# Designing a Minibinder Against a Phospholipase D-like Domain

The target is a phospholipase D-like domain-containing protein from an unclassified Xanthobacter, and the sequence shown may be one domain of it. The binder is a minibinder of 76 residues. Both chains are numbered sequentially.

Target sequence: MAISRTATGAFVALSLALALPLPPAWAEPAAPMIELHYAPAEDLERIDVALIGSARASIDMAAYFLTDPAVIDALLEAVKRGVAVRVVLDPTHEQAYALLAPLGERVRKKPHRPIMHLKAFAVDGKVLRTGSANFSANALKQQDNDLVILRDPALAKAYLEDYERIWNGAAPLQ

Starting binder sequence: DDEDEKNSKFFSKEVYRALKKLSKVFEKYDDKLDDAYEKYEDDDELEKKIKEINKETKEDSKDLMKEYKKLLKEQQ

## The site and the starting interface

The target's site mixes three surfaces. P69, A70, I72, L76, A98, L99 and P102 form a largely hydrophobic helical face. Y64, F65 and H93 supply aromatic rings in nearby loops. E45, D73, E77 and E94 add negative charge.

In the starting design, the binder's loop residues F10 and F11 lay near the target's D73 and L76. Helix 2 ran along P69, T67 and L99, and helix 3 reached Q95, L99 and P102.

Every structure and every ranking below was computed by a model; none was measured at the bench. Each trial was compared with the best design so far, called the baseline.

## Trial 1: D1→E, F11→D, S23→Y, Y37→H

These four changes touched both loops and helix 2 of the binder. Together they underperformed the baseline in silico by a wide margin, and the baseline stayed as it was. Before, F11 packed against the target's I72, D73 and L76, S23 hydrogen-bonded to the backbone of T67, and Y37 hydrogen-bonded to D90; D1 made only slight contact with K141. Afterwards the model gave no dependable placement, so no new contacts can be read. An acid at position 11, close to the target's D73, may have been unfavorable, but the four effects cannot be separated.

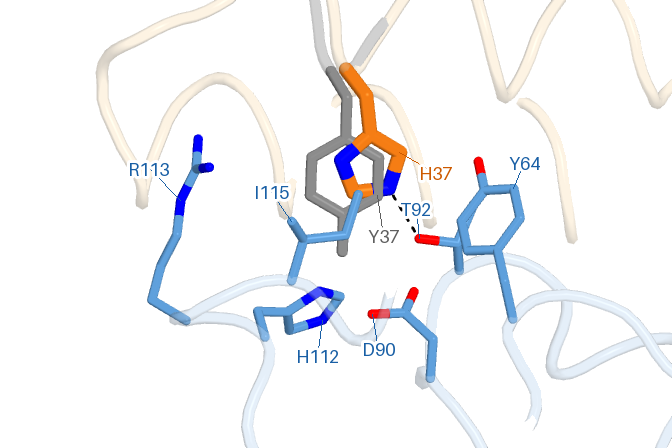
Close-up of Y37→H, with the old side chain gray, the new one orange, and the target's residues, including Y64, D90, T92 and I115, blue. Only one of the repeated predictions is pictured each time, with dashes for its possible hydrogen bonds; the discussion ignores those that don't recur across predictions.

## Trial 2: Y68→R

This single change sat in helix 3. In silico it underperformed the baseline, which was kept. Y68 had packed on the target's L99 and hydrogen-bonded to its backbone; R68 only grazed A98 and L99. Elsewhere, the binder's S23 lost its contacts with T67 and P69, and L72 lost P102. Arginine lacks tyrosine's aromatic ring, which probably suited this hydrophobic patch.

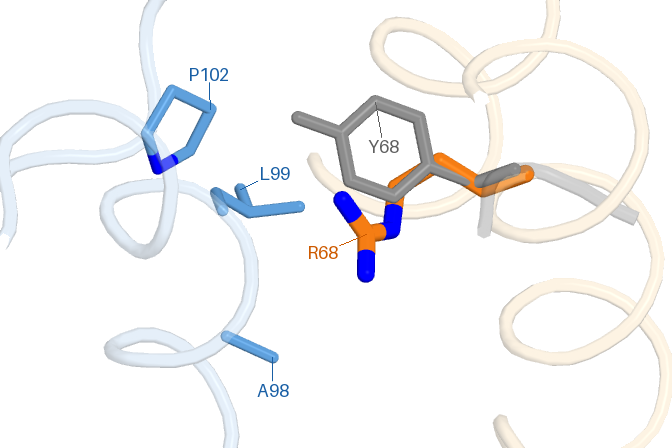
Close-up of Y68→R beside the target's A98, L99 and P102.

## Trial 3: S8→D, Y37→F, Y68→L, K69→E

One loop change was combined with three in helices 2 and 3. The result underperformed in silico, and heavily, so none of the four was carried forward. In the baseline, S8 lightly touched the target's D73, K69 lightly touched A98, Y37 reached D90, T92 and I115, and Y68 held L99. The new design had no reliable modelled placement. D8 would have brought a second negative charge near D73, a possible handicap, though the bundle hides each change's share.

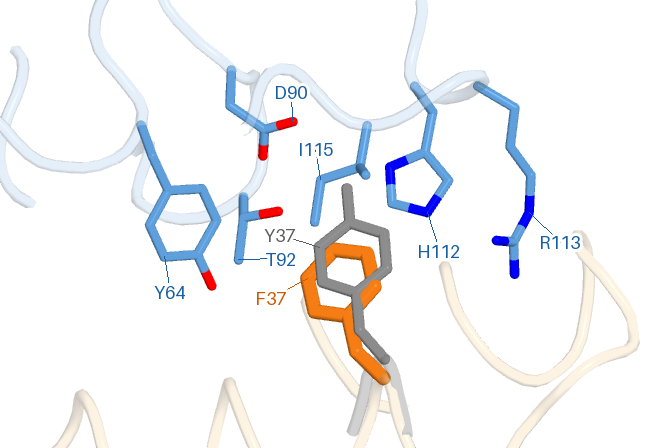
Close-up of Y37→F near the target's Y64, D90, T92 and I115.

## Trial 4: Y29→W

Here one aromatic residue in helix 2 replaced another. The new design outperformed the baseline in silico, and W29 was carried forward. Y29 had no lasting contact with the target, whereas W29 packed on H93 and Q95. The binder's E27 also gained a hydrogen bond to T67, while F26 lost T67 and L33 lost T92 and H93. Tryptophan's larger ring system probably helped it reach the target's surface.

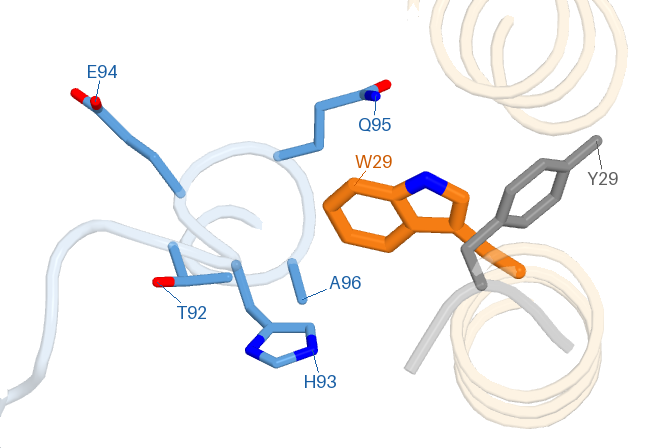
Close-up of Y29→W near the target's T92, H93, E94, Q95 and A96.

## Trial 5: S8→A, D30→F

A loop change and a helix 2 change were made together. The pair outperformed the baseline in silico, and both joined it. D30 had packed on the target's F65 and hydrogen-bonded to H93; F30 gave up that bond but packed on Y64, F65 and H93. A8 touched D73 as lightly as S8 had. An aromatic side chain plausibly suits this aromatic pocket, although the two changes were not tested apart.

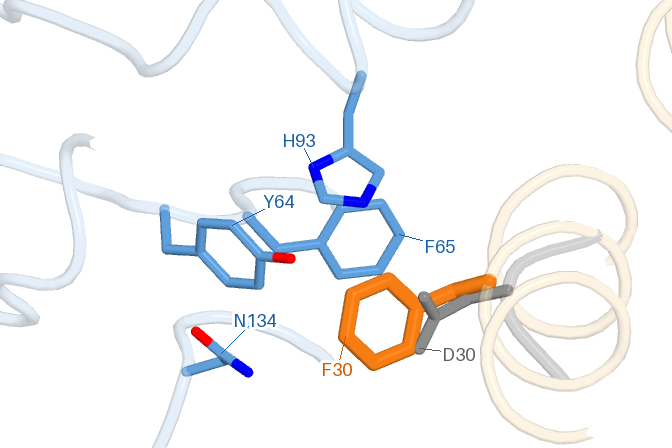
Close-up of D30→F among the target's Y64, F65, H93 and N134.

## Trial 6: A8→L, F11→W

Both changes enlarged side chains in the loop before helix 2. They underperformed by a large margin in silico, leaving the baseline unchanged. L8 still only brushed the target's D73. W11 kept its backbone hydrogen bond to D73, added one from its side chain, and still packed on L76 and P102, but lost I72. The binder's F10, Y16 and N54 each lost a contact too. The extra bulk may have disturbed the loop; the contacts at position 11 alone do not account for so large a drop.

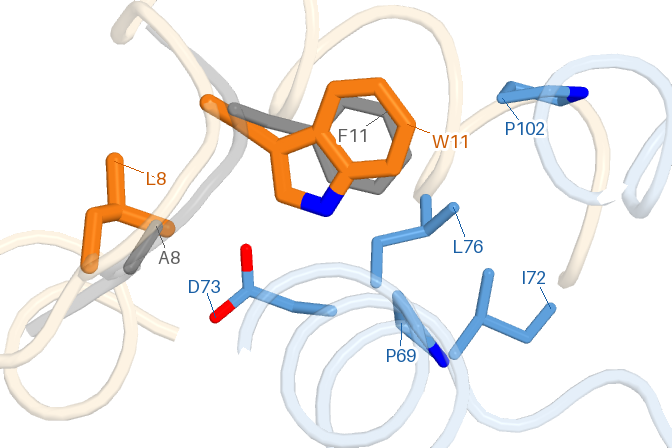
Close-up of F11→W and A8→L near the target's P69, I72, D73, L76 and P102.

## Trial 7: S23→M, N54→S

One change fell in helix 2 and one in helix 3. In silico, this pair was far behind the baseline, underperforming it clearly enough that neither was kept. S23 had hydrogen-bonded to the backbone of the target's T67 and packed on P69. M23 packed on T67, P69 and A137 but had no such bond. At position 54, the backbone hydrogen bond to Q95 faded to slight contact. Methionine's nonpolar side chain could not replace serine's hydrogen bond, which may have mattered more than added packing.

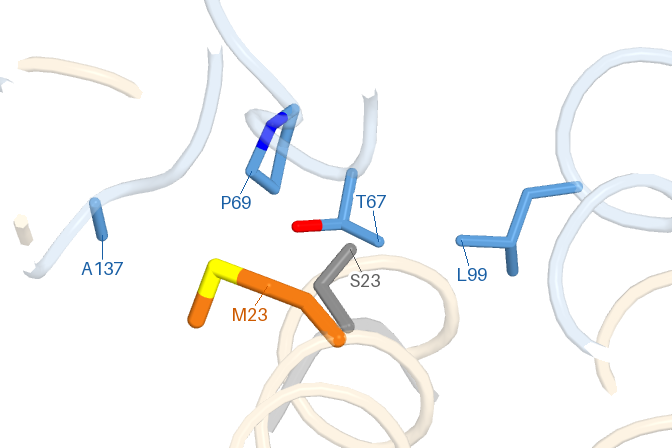
Close-up of S23→M near the target's T67, P69, L99 and A137.

## Trial 8: F11→N, K20→R, L22→G, D31→N

The loop and helix 2 took four changes at once. The design underperformed the baseline badly in silico and was dropped. N11 hydrogen-bonded to the target's D73 through both backbone and side chain, yet lost the packing of F11 on I72, L76 and P102. R20 held P69 as K20 had, G22 barely met L99, and N31 lost D31's slight contact with N138. Exchanging hydrophobic bulk for a polar side chain and a glycine probably cost packing, in shares that cannot be assigned.

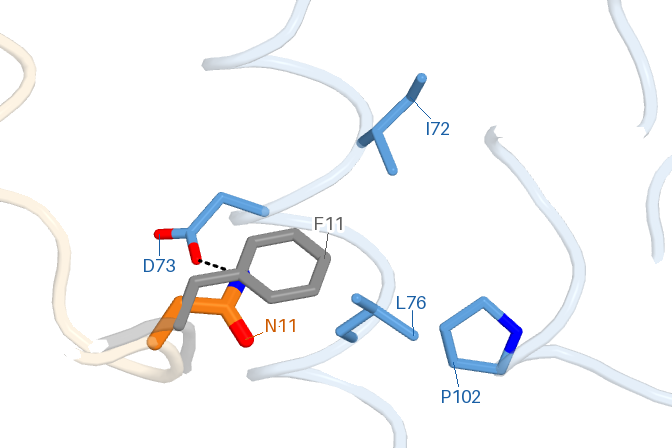
Close-up of F11→N near the target's I72, D73, L76 and P102.

## Trial 9: Y16→R, L22→S, F26→L, L72→M

Three of these changes were in helix 2 and one in helix 3. Again in silico, the combination underperformed by a wide margin, and the baseline stood. Y16 had packed on the target's P69, A70 and D73 and hydrogen-bonded to the backbone of A70; R16 scarcely touched D73. S22 nearly lost L99, while L26 and M72 kept their predecessors' contacts, L26 adding T67. A charged arginine was likely a poor match for P69 and A70, though it was only one of four changes.

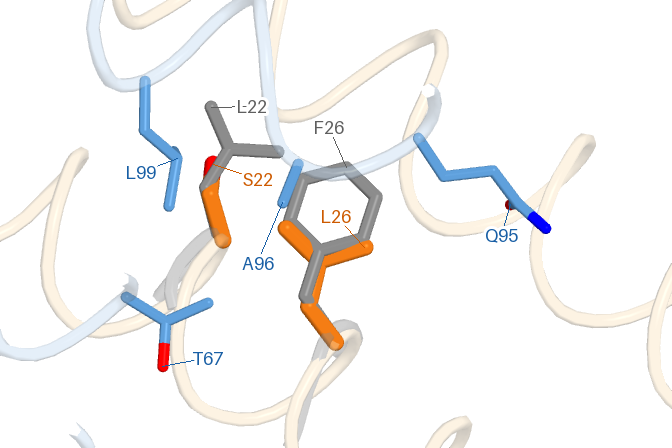
Close-up of F26→L and L22→S near the target's T67, Q95, A96 and L99.

## Trial 10: S23→I, F26→L

These two changes sat one helical turn apart in helix 2. The pair strongly underperformed the baseline in silico and was not retained. I23 packed on the target's T67 and P69 but lost the hydrogen bond to T67's backbone. L26 kept A96 and lost Q95 and L99, and the binder's L22 also lost L99. Leucine's smaller, nonaromatic side chain may have covered less of the surface here.

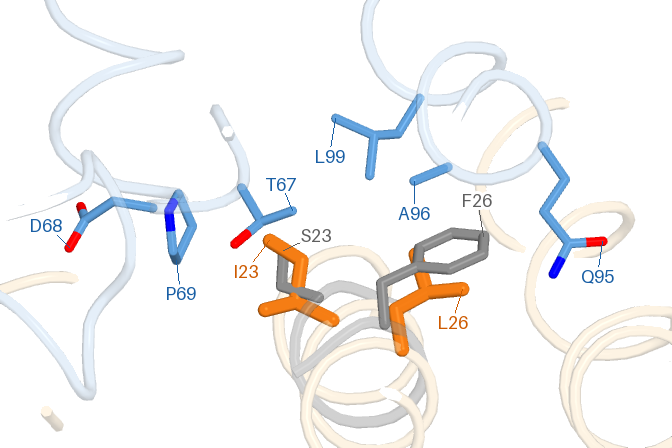
Close-up of F26→L and S23→I near the target's T67, P69, Q95, A96 and L99.

## Trial 11: F10→T, Y16→F, L22→V, S61→M

The changes spanned the loop, helix 2 and helix 3. This design, too, greatly underperformed the baseline in silico, so all four were discarded. T10 still met the target's D73, L76 and E77. F16 kept P69 and A70 but lost D73 and the hydrogen bond to A70's backbone. V22 still packed on L99, and M61 lost S61's slight contact with Q95. Phenylalanine lacks tyrosine's hydroxyl, which would explain the missing bond but not necessarily the whole decline.

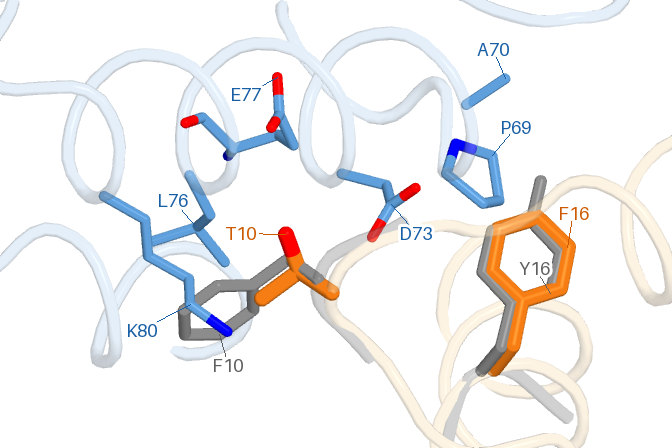
Close-up of F10→T and Y16→F near the target's P69, A70, D73, L76 and E77.

## Trial 12: F10→Y

This was a single loop change. It neither outperformed nor underperformed the baseline in silico: the two were about level, and F10 remained. Y10 kept the backbone hydrogen bond to the target's D73 and the packing on L76 and E77. The two aromatic side chains are similar in size, which fits the near tie.

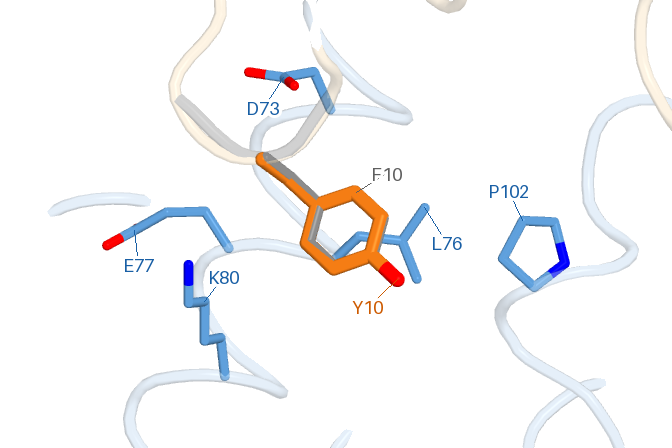
Close-up of F10→Y near the target's D73, L76, E77, K80 and P102.

## Trial 13: F10→Y, V15→A, Y37→R, M65→L

Y10 returned, now with two changes in helix 2 and one in helix 3. Together the four outperformed the baseline in silico, and all were carried forward. Y10 kept D73 and L76 on the target but exchanged E77 for K80 and P102. Position 15 had no lasting contact before or after. Y37 had already lost its early contacts in the baseline, and R37 lightly touched T92. L65 packed on A98 as M65 had. Since Y10 alone had been neutral, the gain probably depended on the other changes or on the combination; the contacts do not say which.

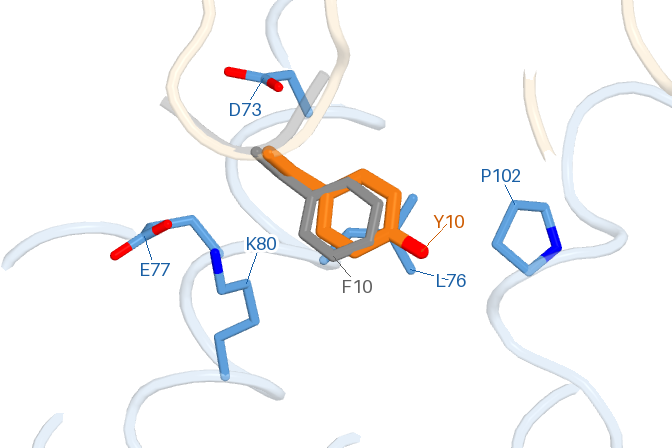
Close-up of F10→Y in its new setting near the target's D73, L76, E77, K80 and P102.

## Trial 14: F11→L, E27→R, N54→Y, L72→W

These changes reached the loop, helix 2 and helix 3. The design underperformed the updated baseline by a large margin in silico, and the baseline held. L11 lost the target's I72. E27 had hydrogen-bonded to the backbone of A137 and N138, whereas R27 only packed on N138. Y54 and W72 actually gained contacts, with T92 and A101 respectively. Reversing the charge at position 27 may have removed useful hydrogen bonding, but the bundle leaves that unproven.

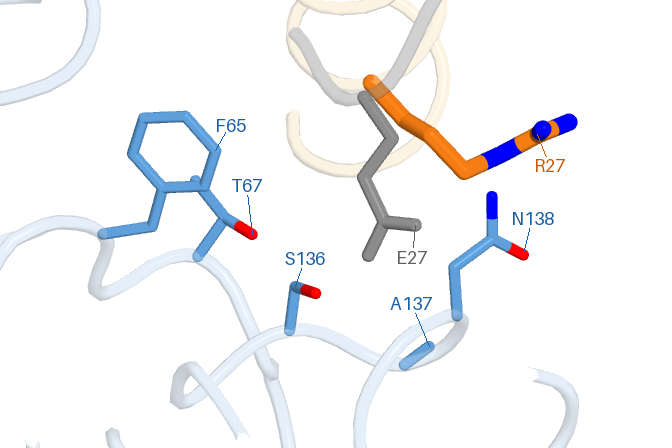
Close-up of E27→R near the target's F65, T67, S136, A137 and N138.

## Trial 15: R37→Y, Y68→N

One change restored an earlier residue in helix 2, and the other altered helix 3. The pair underperformed the baseline in silico, so R37 and Y68 stayed. Y37 had no lasting target contact, and N68 lost both the packing on L99 and the hydrogen bond to its backbone. The binder's Y10 also let go of K80 and P102. Asparagine, small and nonaromatic, probably could not fill tyrosine's place, though position 37 changed too.

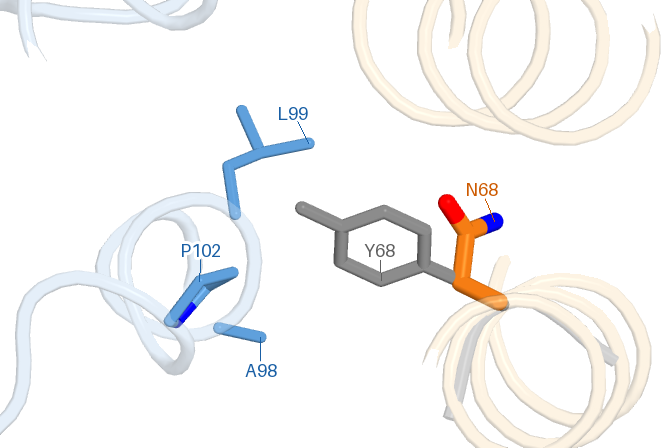
Close-up of Y68→N near the target's A98, L99 and P102.

## Trial 16: E27→D, W29→F, F30→Q, L46→S

Three neighboring residues in helix 2 changed along with one in helix 3. In silico the design underperformed the baseline, and none of the changes was adopted. D27 kept the hydrogen bond to the backbone of the target's N138 but lost the one to A137. F29 barely reached H93. Q30 kept F65 and hydrogen-bonded to T67 and S136, but lost Y64 and H93. Position 46 had no lasting contact either way. Less aromatic surface near H93 may have contributed.

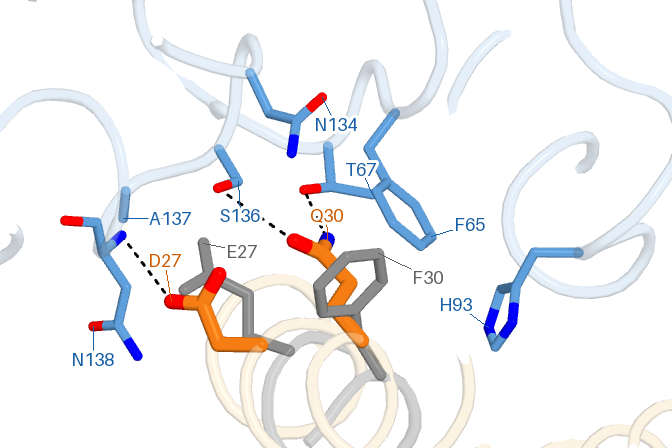
Close-up of E27→D and F30→Q near the target's F65, T67, H93, S136, A137 and N138.

## The final design

The baseline left after trial 16 was the overall best, and it outperformed the starting design by a wide margin in silico. It carried S8→A, F10→Y, V15→A, Y29→W, D30→F, Y37→R and M65→L.

Final binder sequence: DDEDEKNAKYFSKEAYRALKKLSKVFEKWFDKLDDAREKYEDDDELEKKIKEINKETKEDSKDLLKEYKKLLKEQQ

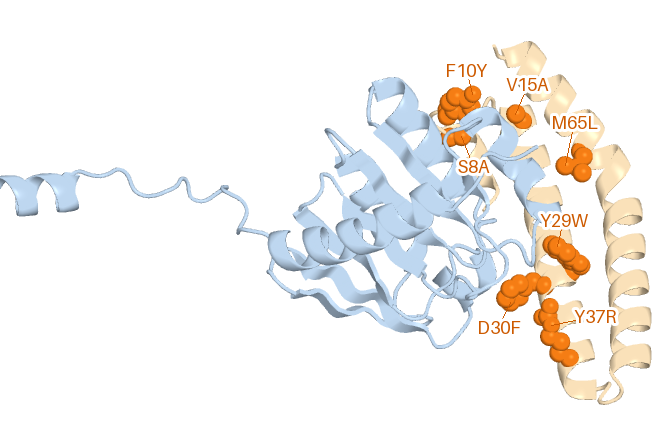
The whole final complex, with the target pale blue, the binder pale orange, and the side chains that differ from the start shown as orange spheres.

## What this target wants from a binder

The predictions favor an aromatic anchor in the loop. F11 packs against the target's I72, D73 and L76, and designs with D, W, N or L there all fell far behind, though always alongside other changes. Position 10 accepts F or Y about equally.

Along helix 2, they favor Y16 against P69 and A70, hydrophobic L22 against L99, and aromatic F26 across Q95, A96 and L99. Position 23 appears to want a small, polar serine that can bond to T67's backbone; larger residues there appeared only in losing bundles. E27 is best left alone, since neither D nor R preserved all its contacts. W29 has the clearest support, having been tested by itself, and F30 suits the pocket of Y64, F65 and H93, although it arrived with A8.

In helix 3, Y68 is the residue to protect: R alone was worse, and L and N also failed in combinations. L65 and L72 supply hydrophobic contacts to A98 and P102, but their individual value remains unsettled, as does that of R37.

What to avoid, on this evidence, is placing acids near D73, putting polar or charged groups where the binder meets the hydrophobic face, and assuming that more contacts mean a better design. Several losing designs gained contacts, and only laboratory work could show whether any of these proteins binds.